# Substitutions in a minibinder against a bacterial JAB domain-containing protein

The binder covered a mixed surface on a bacterial JAB domain-containing protein. Helices and strands supplied a largely nonpolar patch, bordered by charged side chains and loops. The minibinder met this surface with two helices and an adjoining loop. All structures and binding outcomes described here were computed, and none was measured.

Target sequence: MKRKIILNGRVLDKIAELTRKYNEVENGGLIYGRMNPKWVHIFDVSDAGKHAKRSRSGVIFDTEYLIQYTNQKLKEDLFVIGTWHSHPTGYSLYPSSIDKNTMQKINKRFDPLHYPVFMITKWESNKLYFNLYEINEDNRISEILLYEIVE

Starting binder sequence: MSEDEKLKKEIKELGERILARALKYVEEEDFDAADEILSVFRILRDLLGGDYESEAVREYAKKVDEEFLKIIDEYVEEVEKRKGIKFRSKRRR

Each step made two substitutions in the binder and was compared with the parent sequence, the best design up to that point.

## 1. Positions 47 and 48

Leu47→Gln + Leu48→Phe was predicted to be severely damaging. In the binder's second helix, Leu47 had rested against target Leu30, and Leu48 against target Thr63 and Ile67. The variant could not be placed reliably on the target. A polar amide may have suited the nonpolar site poorly, although the two effects were not separated.

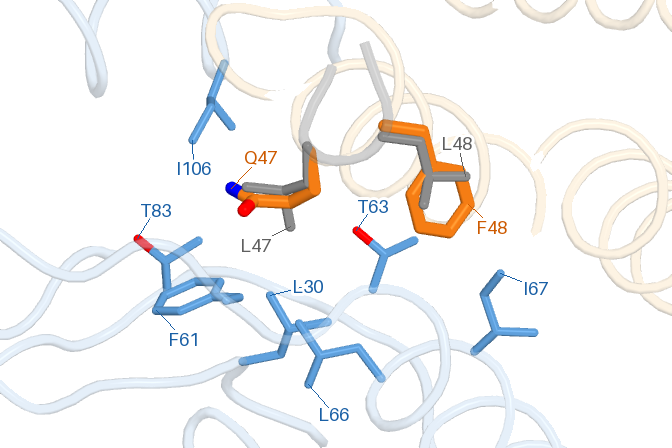
Binder Leu47→Gln and Leu48→Phe near target Leu30, Thr63 and Ile67, with old side chains gray, new ones orange and target residues blue. Dashes in these pictures mark polar contacts in a single prediction; the text counts only contacts that most of the models share.

## 2. Positions 25 and 43

Tyr25→Leu + Ile43→Val scored far below the parent sequence. Tyr25, in the first helix, had only grazed target Phe79, whereas Ile43, in the second, had nestled among target Val80, Gly82, Ile106 and Phe110. No dependable complex emerged. The shorter valine perhaps underfilled that pocket, but losing the tyrosine may also have mattered.

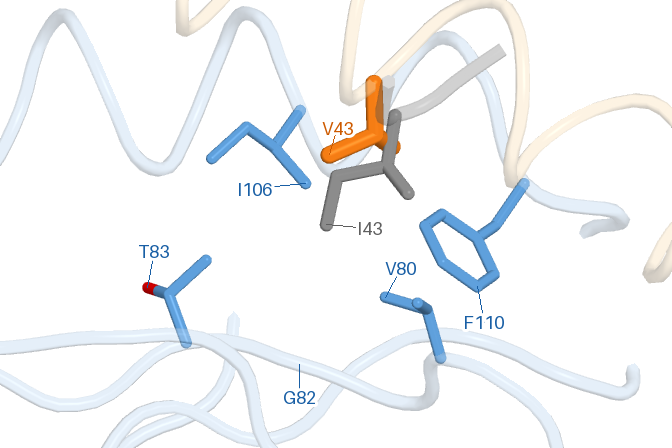
Binder Ile43→Val beside target Val80, Gly82, Ile106 and Phe110.

## 3. Positions 25 and 39

With Tyr25→Ile + Ser39→Arg, the modelled interaction became much weaker. Ser39, in the second helix, had lain against target Phe110 and hydrogen-bonded to the backbone of target Asp111. Arginine may have been too long for so close an approach, though the variant's placement was too uncertain to tell.

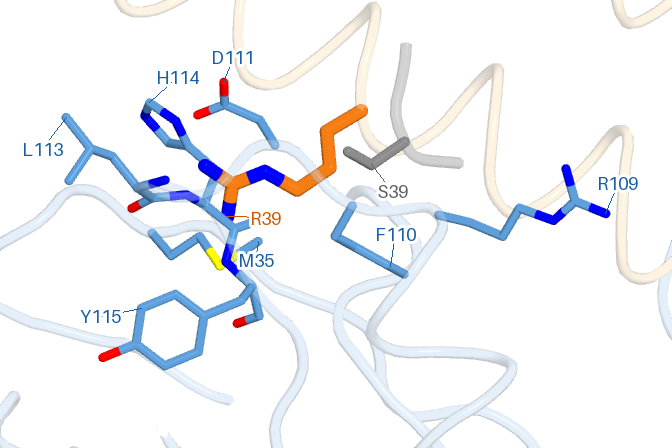
Binder Ser39→Arg near target Phe110 and Asp111, with the variant superimposed on the earlier design's pose.

## 4. Positions 40 and 46

Val40→Lys + Asp46→Ser underperformed in silico. Both positions lay in the second helix, where Val40 had contacted target Phe79 and Val80, and Asp46 had formed a salt bridge with target Arg109. No binding geometry was well supported. A long, charged lysine probably fitted poorly against the nonpolar strand residues.

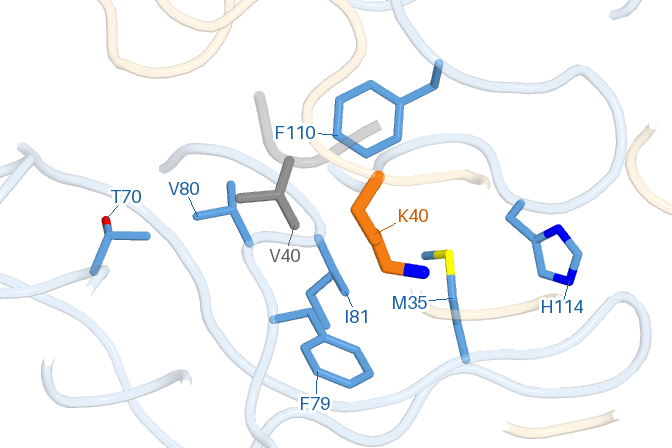
Binder Val40→Lys beside target Phe79 and Val80.

## 5. Positions 40 and 48

Val40→Ser + Leu48→Phe was predicted to be beneficial, and both substitutions entered the parent sequence. Ser40 traded valine's nonpolar contacts for a hydrogen bond to the backbone of target Val80. Phe48 retained leucine's partners, target Thr63 and Ile67, while binder Asp35 lost contact with the like-charged target Asp111. The new hydrogen bond plausibly helped, though neither substitution was tested alone. Since phenylalanine could be accommodated, Gln47 became the likelier cause of the loss in step 1.

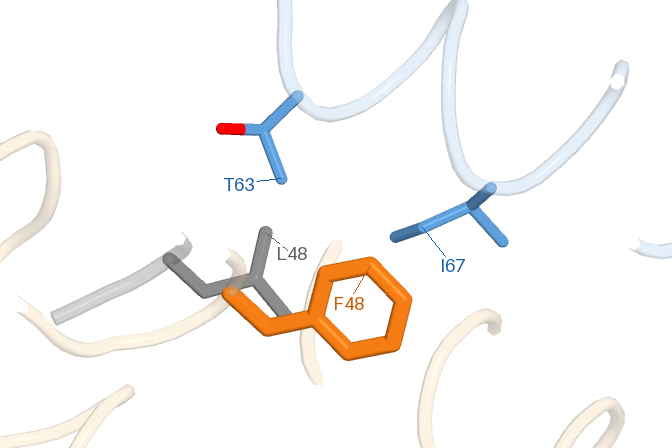
Binder Leu48→Phe beside target Thr63 and Ile67.

## 6. Positions 43 and 51

Ile43→Val + Asp51→Val scored below the new parent sequence. Val43 still reached target Val80, Ile106 and Phe110, and binder Leu44 gained contact with target Thr70. Loop position 51 had no persistent partner before or after. These contacts did not explain the decline, although it echoed the earlier result with Val43.

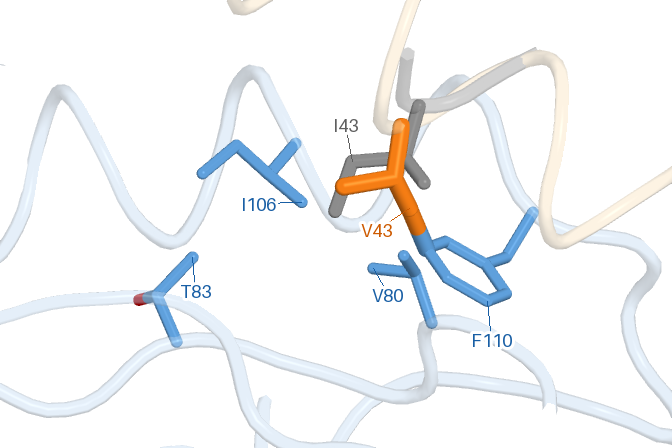
Binder Ile43→Val among target Val80, Ile106 and Phe110.

## 7. Positions 25 and 40

Tyr25→Ser + Ser40→Val was predicted to be strongly deleterious. Tyr25 had leaned on target Phe79, and Ser40 had bonded to the backbone of target Val80. The pair removed both the aromatic ring and that hydroxyl, and no credible complex remained. Either loss could have contributed.

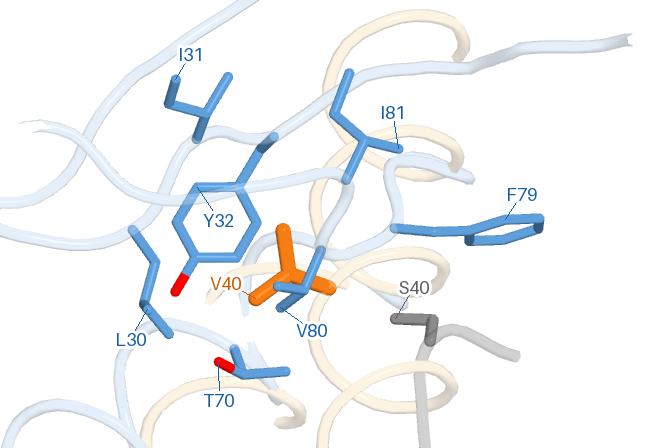
Binder Ser40→Val near target Phe79 and Val80, with the variant overlaid on the earlier design's pose.

## 8. Positions 17 and 36

Arg17→Tyr + Glu36→Tyr underperformed by a wide margin in silico. Arg17, in the first helix, had hydrogen-bonded to target Asn71. Glu36, in the second, had lain against target Phe79 and His114, forming a salt bridge with target Arg34 and a hydrogen bond to the target's Met35 backbone. The variant's position was unresolved. A bulky, neutral tyrosine was presumably a poor replacement for that carboxylate.

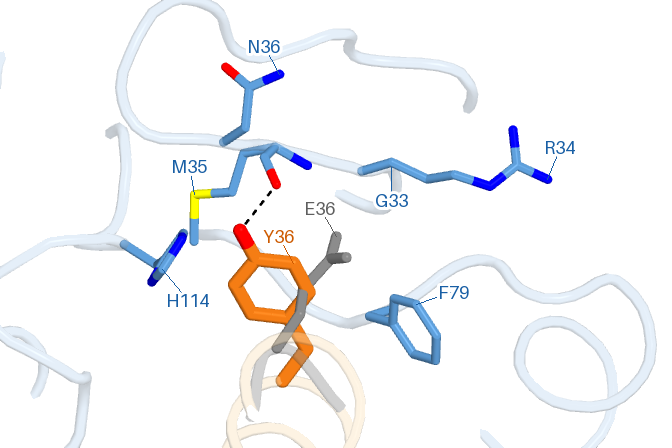
Binder Glu36→Tyr near target Arg34, Met35, Phe79 and His114.

## 9. Positions 3 and 46

Glu3→Asp + Asp46→Asn strengthened the modelled interaction, and the pair was carried forward. Early in the first helix, Glu3 had sat near the like-charged target Glu64, whereas the shorter Asp3 made no lasting contact. Asn46 gave up the salt bridge to target Arg109 and instead touched target Ile106, hydrogen-bonding to its backbone. Binder Arg42 and Arg45 no longer lay against or near target Arg109, and binder Ile43 lost contact with target Ile106. Reduced repulsion and the amide's hydrogen bond may together have outweighed the losses.

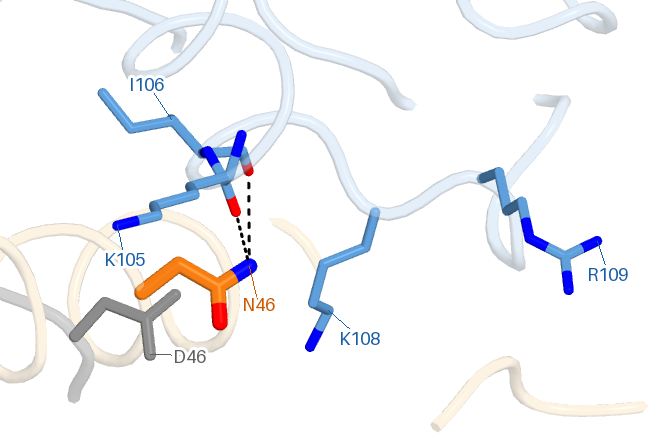
Binder Asp46→Asn near target Ile106 and Arg109.

## 10. Positions 18 and 32

Ile18→Trp + Asp32→Ser was predicted to be damaging. In the first helix, Trp18 pressed against target Leu74, which isoleucine had only brushed. Position 32, in the second helix, remained at the fringe of target His114. The added contact brought no net benefit, and the cause of the decline was unclear.

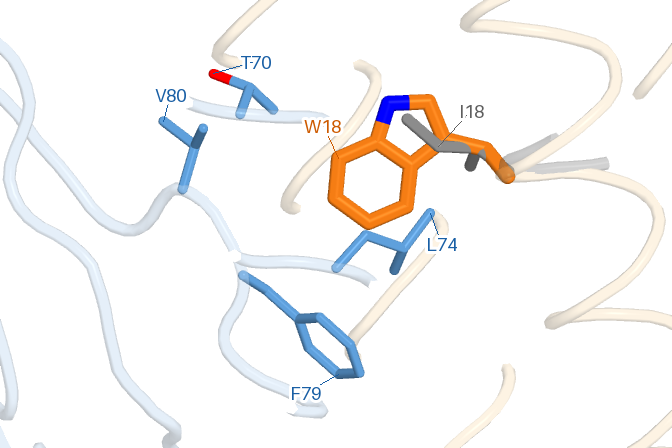
Binder Ile18→Trp beside target Leu74.

## 11. Positions 46 and 47

Asn46→Gln + Leu47→Tyr weakened the modelled interaction. Leu47 had touched target Phe61, and Tyr47 additionally reached target Leu30, Ile106 and Thr83, hydrogen-bonding to the last. Binder Arg42 regained contact with target Arg109. However, Gln46 lay against target Lys105 and Ile106 without asparagine's backbone hydrogen bond. The extra methylene may have misplaced the amide, or the tyrosine may have crowded its site.

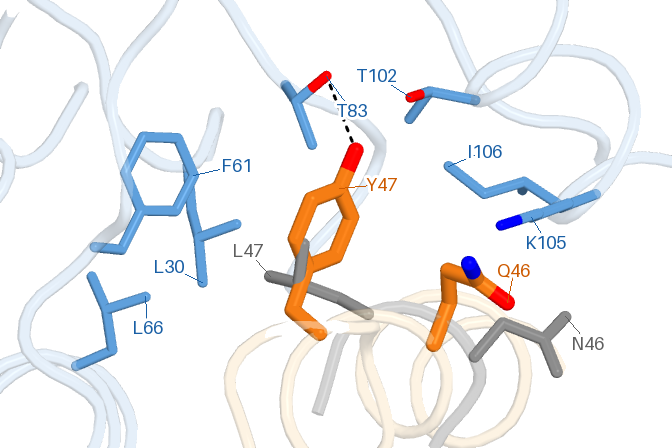
Binder Leu47→Tyr and Asn46→Gln among target Leu30, Phe61, Thr83, Lys105 and Ile106.

## 12. Positions 25 and 40

Tyr25→Lys + Ser40→Val scored far below the parent sequence. Tyr25 had skimmed target Asp77 and Phe79, and valine again removed the hydroxyl that bonded to target Val80. The variant could not be positioned with confidence. Every Tyr25 replacement had now accompanied a large predicted loss, suggesting a role beyond its modest contacts, but each had come with another interface substitution.

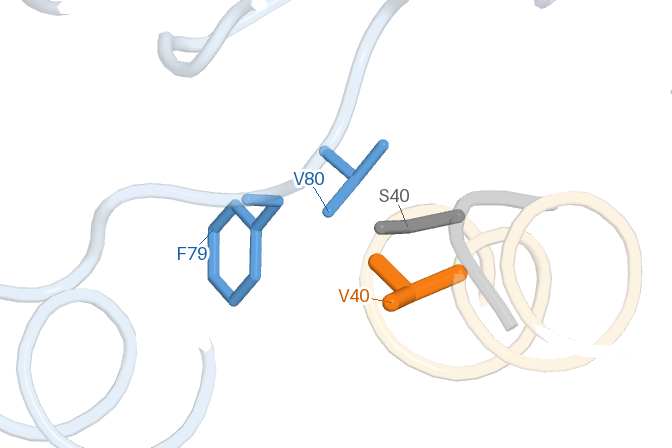
Binder Ser40→Val beside target Phe79 and Val80.

## 13. Positions 46 and 53

Asn46→His + Glu53→Asp was predicted to be deleterious. His46 rested against target Arg109 and made no hydrogen bond to target Ile106. In the binder's loop, Asp53 only grazed target Thr63, to which the longer glutamate had hydrogen-bonded. Both substitutions thus removed a polar link, a plausible reason for the decline.

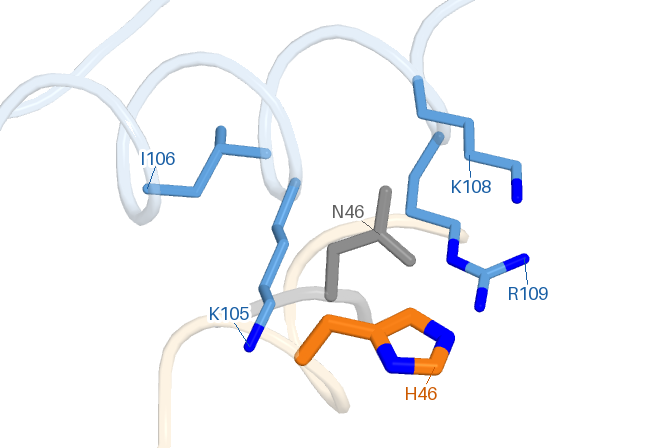
Binder Asn46→His near target Ile106 and Arg109.

## 14. Positions 40 and 53

Ser40→Gln + Glu53→Pro greatly underperformed in silico. Gln40 kept the hydrogen bond to the backbone of target Val80 and also contacted target Phe79, but Pro53 lost hold of target Thr63. The binder shifted, with its Glu10 moving from target Glu64 and Ile67 to target Gln68. The hydrogen bond at position 40 was therefore not sufficient. Glutamine's bulk or proline's rigidity may have displaced the binder.

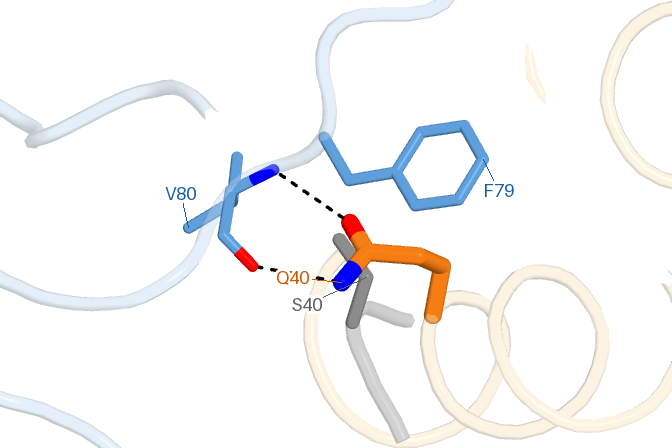
Binder Ser40→Gln beside target Phe79 and Val80.

## 15. Positions 10 and 17

Glu10→Leu + Arg17→Ser was predicted to be advantageous, and both first-helix substitutions were kept. Glu10 had lain against target Ile67 and the like-charged Glu64, whereas Leu10 contacted target Glu64 and Gln68. Ser17 preserved the hydrogen bond to target Asn71 with a much smaller side chain. Binder Leu7 moved from target Thr63 to Glu64, and binder Leu14 and Arg42 gained contacts with target Asn71 and Arg109, respectively. Relief of charge repulsion was a plausible contributor, though it was not isolated.

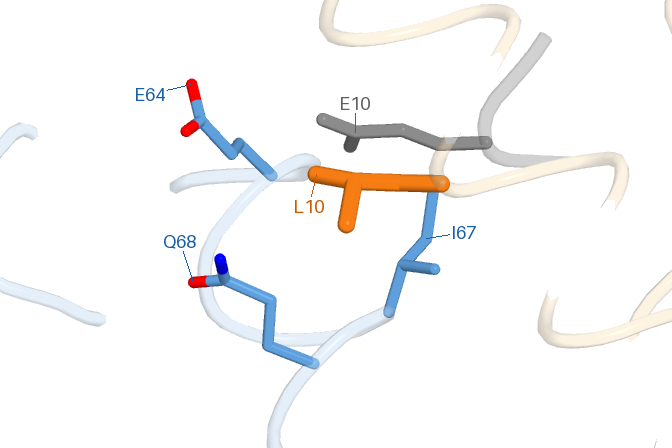
Binder Glu10→Leu beside target Glu64, Ile67 and Gln68.

## What the predictions favor on this target

The best design combined Glu3→Asp, Glu10→Leu, Arg17→Ser, Val40→Ser, Asp46→Asn and Leu48→Phe. It scored far above the start in silico, with a confidently modelled interface.

Final binder sequence: MSDDEKLKKLIKELGESILARALKYVEEEDFDAADEILSSFRILRNLFGGDYESEAVREYAKKVDEEFLKIIDEYVEEVEKRKGIKFRSKRRR

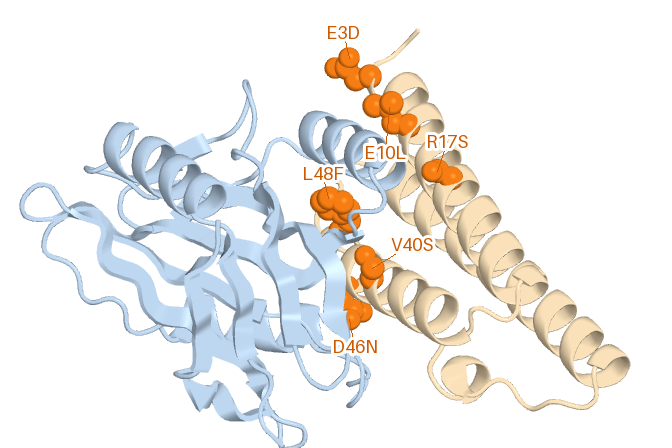
The final complex, with the target pale blue, the binder pale orange and side chains that differ from the start as orange spheres.

The predictions favored nonpolar binder residues along the target's helices and strands. Leu10, Leu14 and Phe48 covered the target helix running from Thr63 to Asn71, and Ile43, Leu44 and Leu47 occupied the adjacent patch. Tyr25 was best left in place beside target Phe79.

Compact polar side chains were favored where the target exposed its backbone, with binder Ser40 bonding to Val80 and binder Asn46 to Ile106 and Lys108. Ser17 sufficed to reach target Asn71. The design also kept Ser39 near target Asp111, along with salt bridges from binder Glu36 to target Arg34 and from binder Arg21 to target Asp77.

Because substitutions always came in pairs, the cautions remain inferences. The predictions argued against acidic residues close to target Glu64, long side chains at binder positions 39 and 40, and a shorter one at 43. They also disfavored replacing Glu36, Asn46, Leu47 or Glu53 with the alternatives tried. Additional contact, as with Trp18 and Tyr47, did not ensure stronger predicted binding.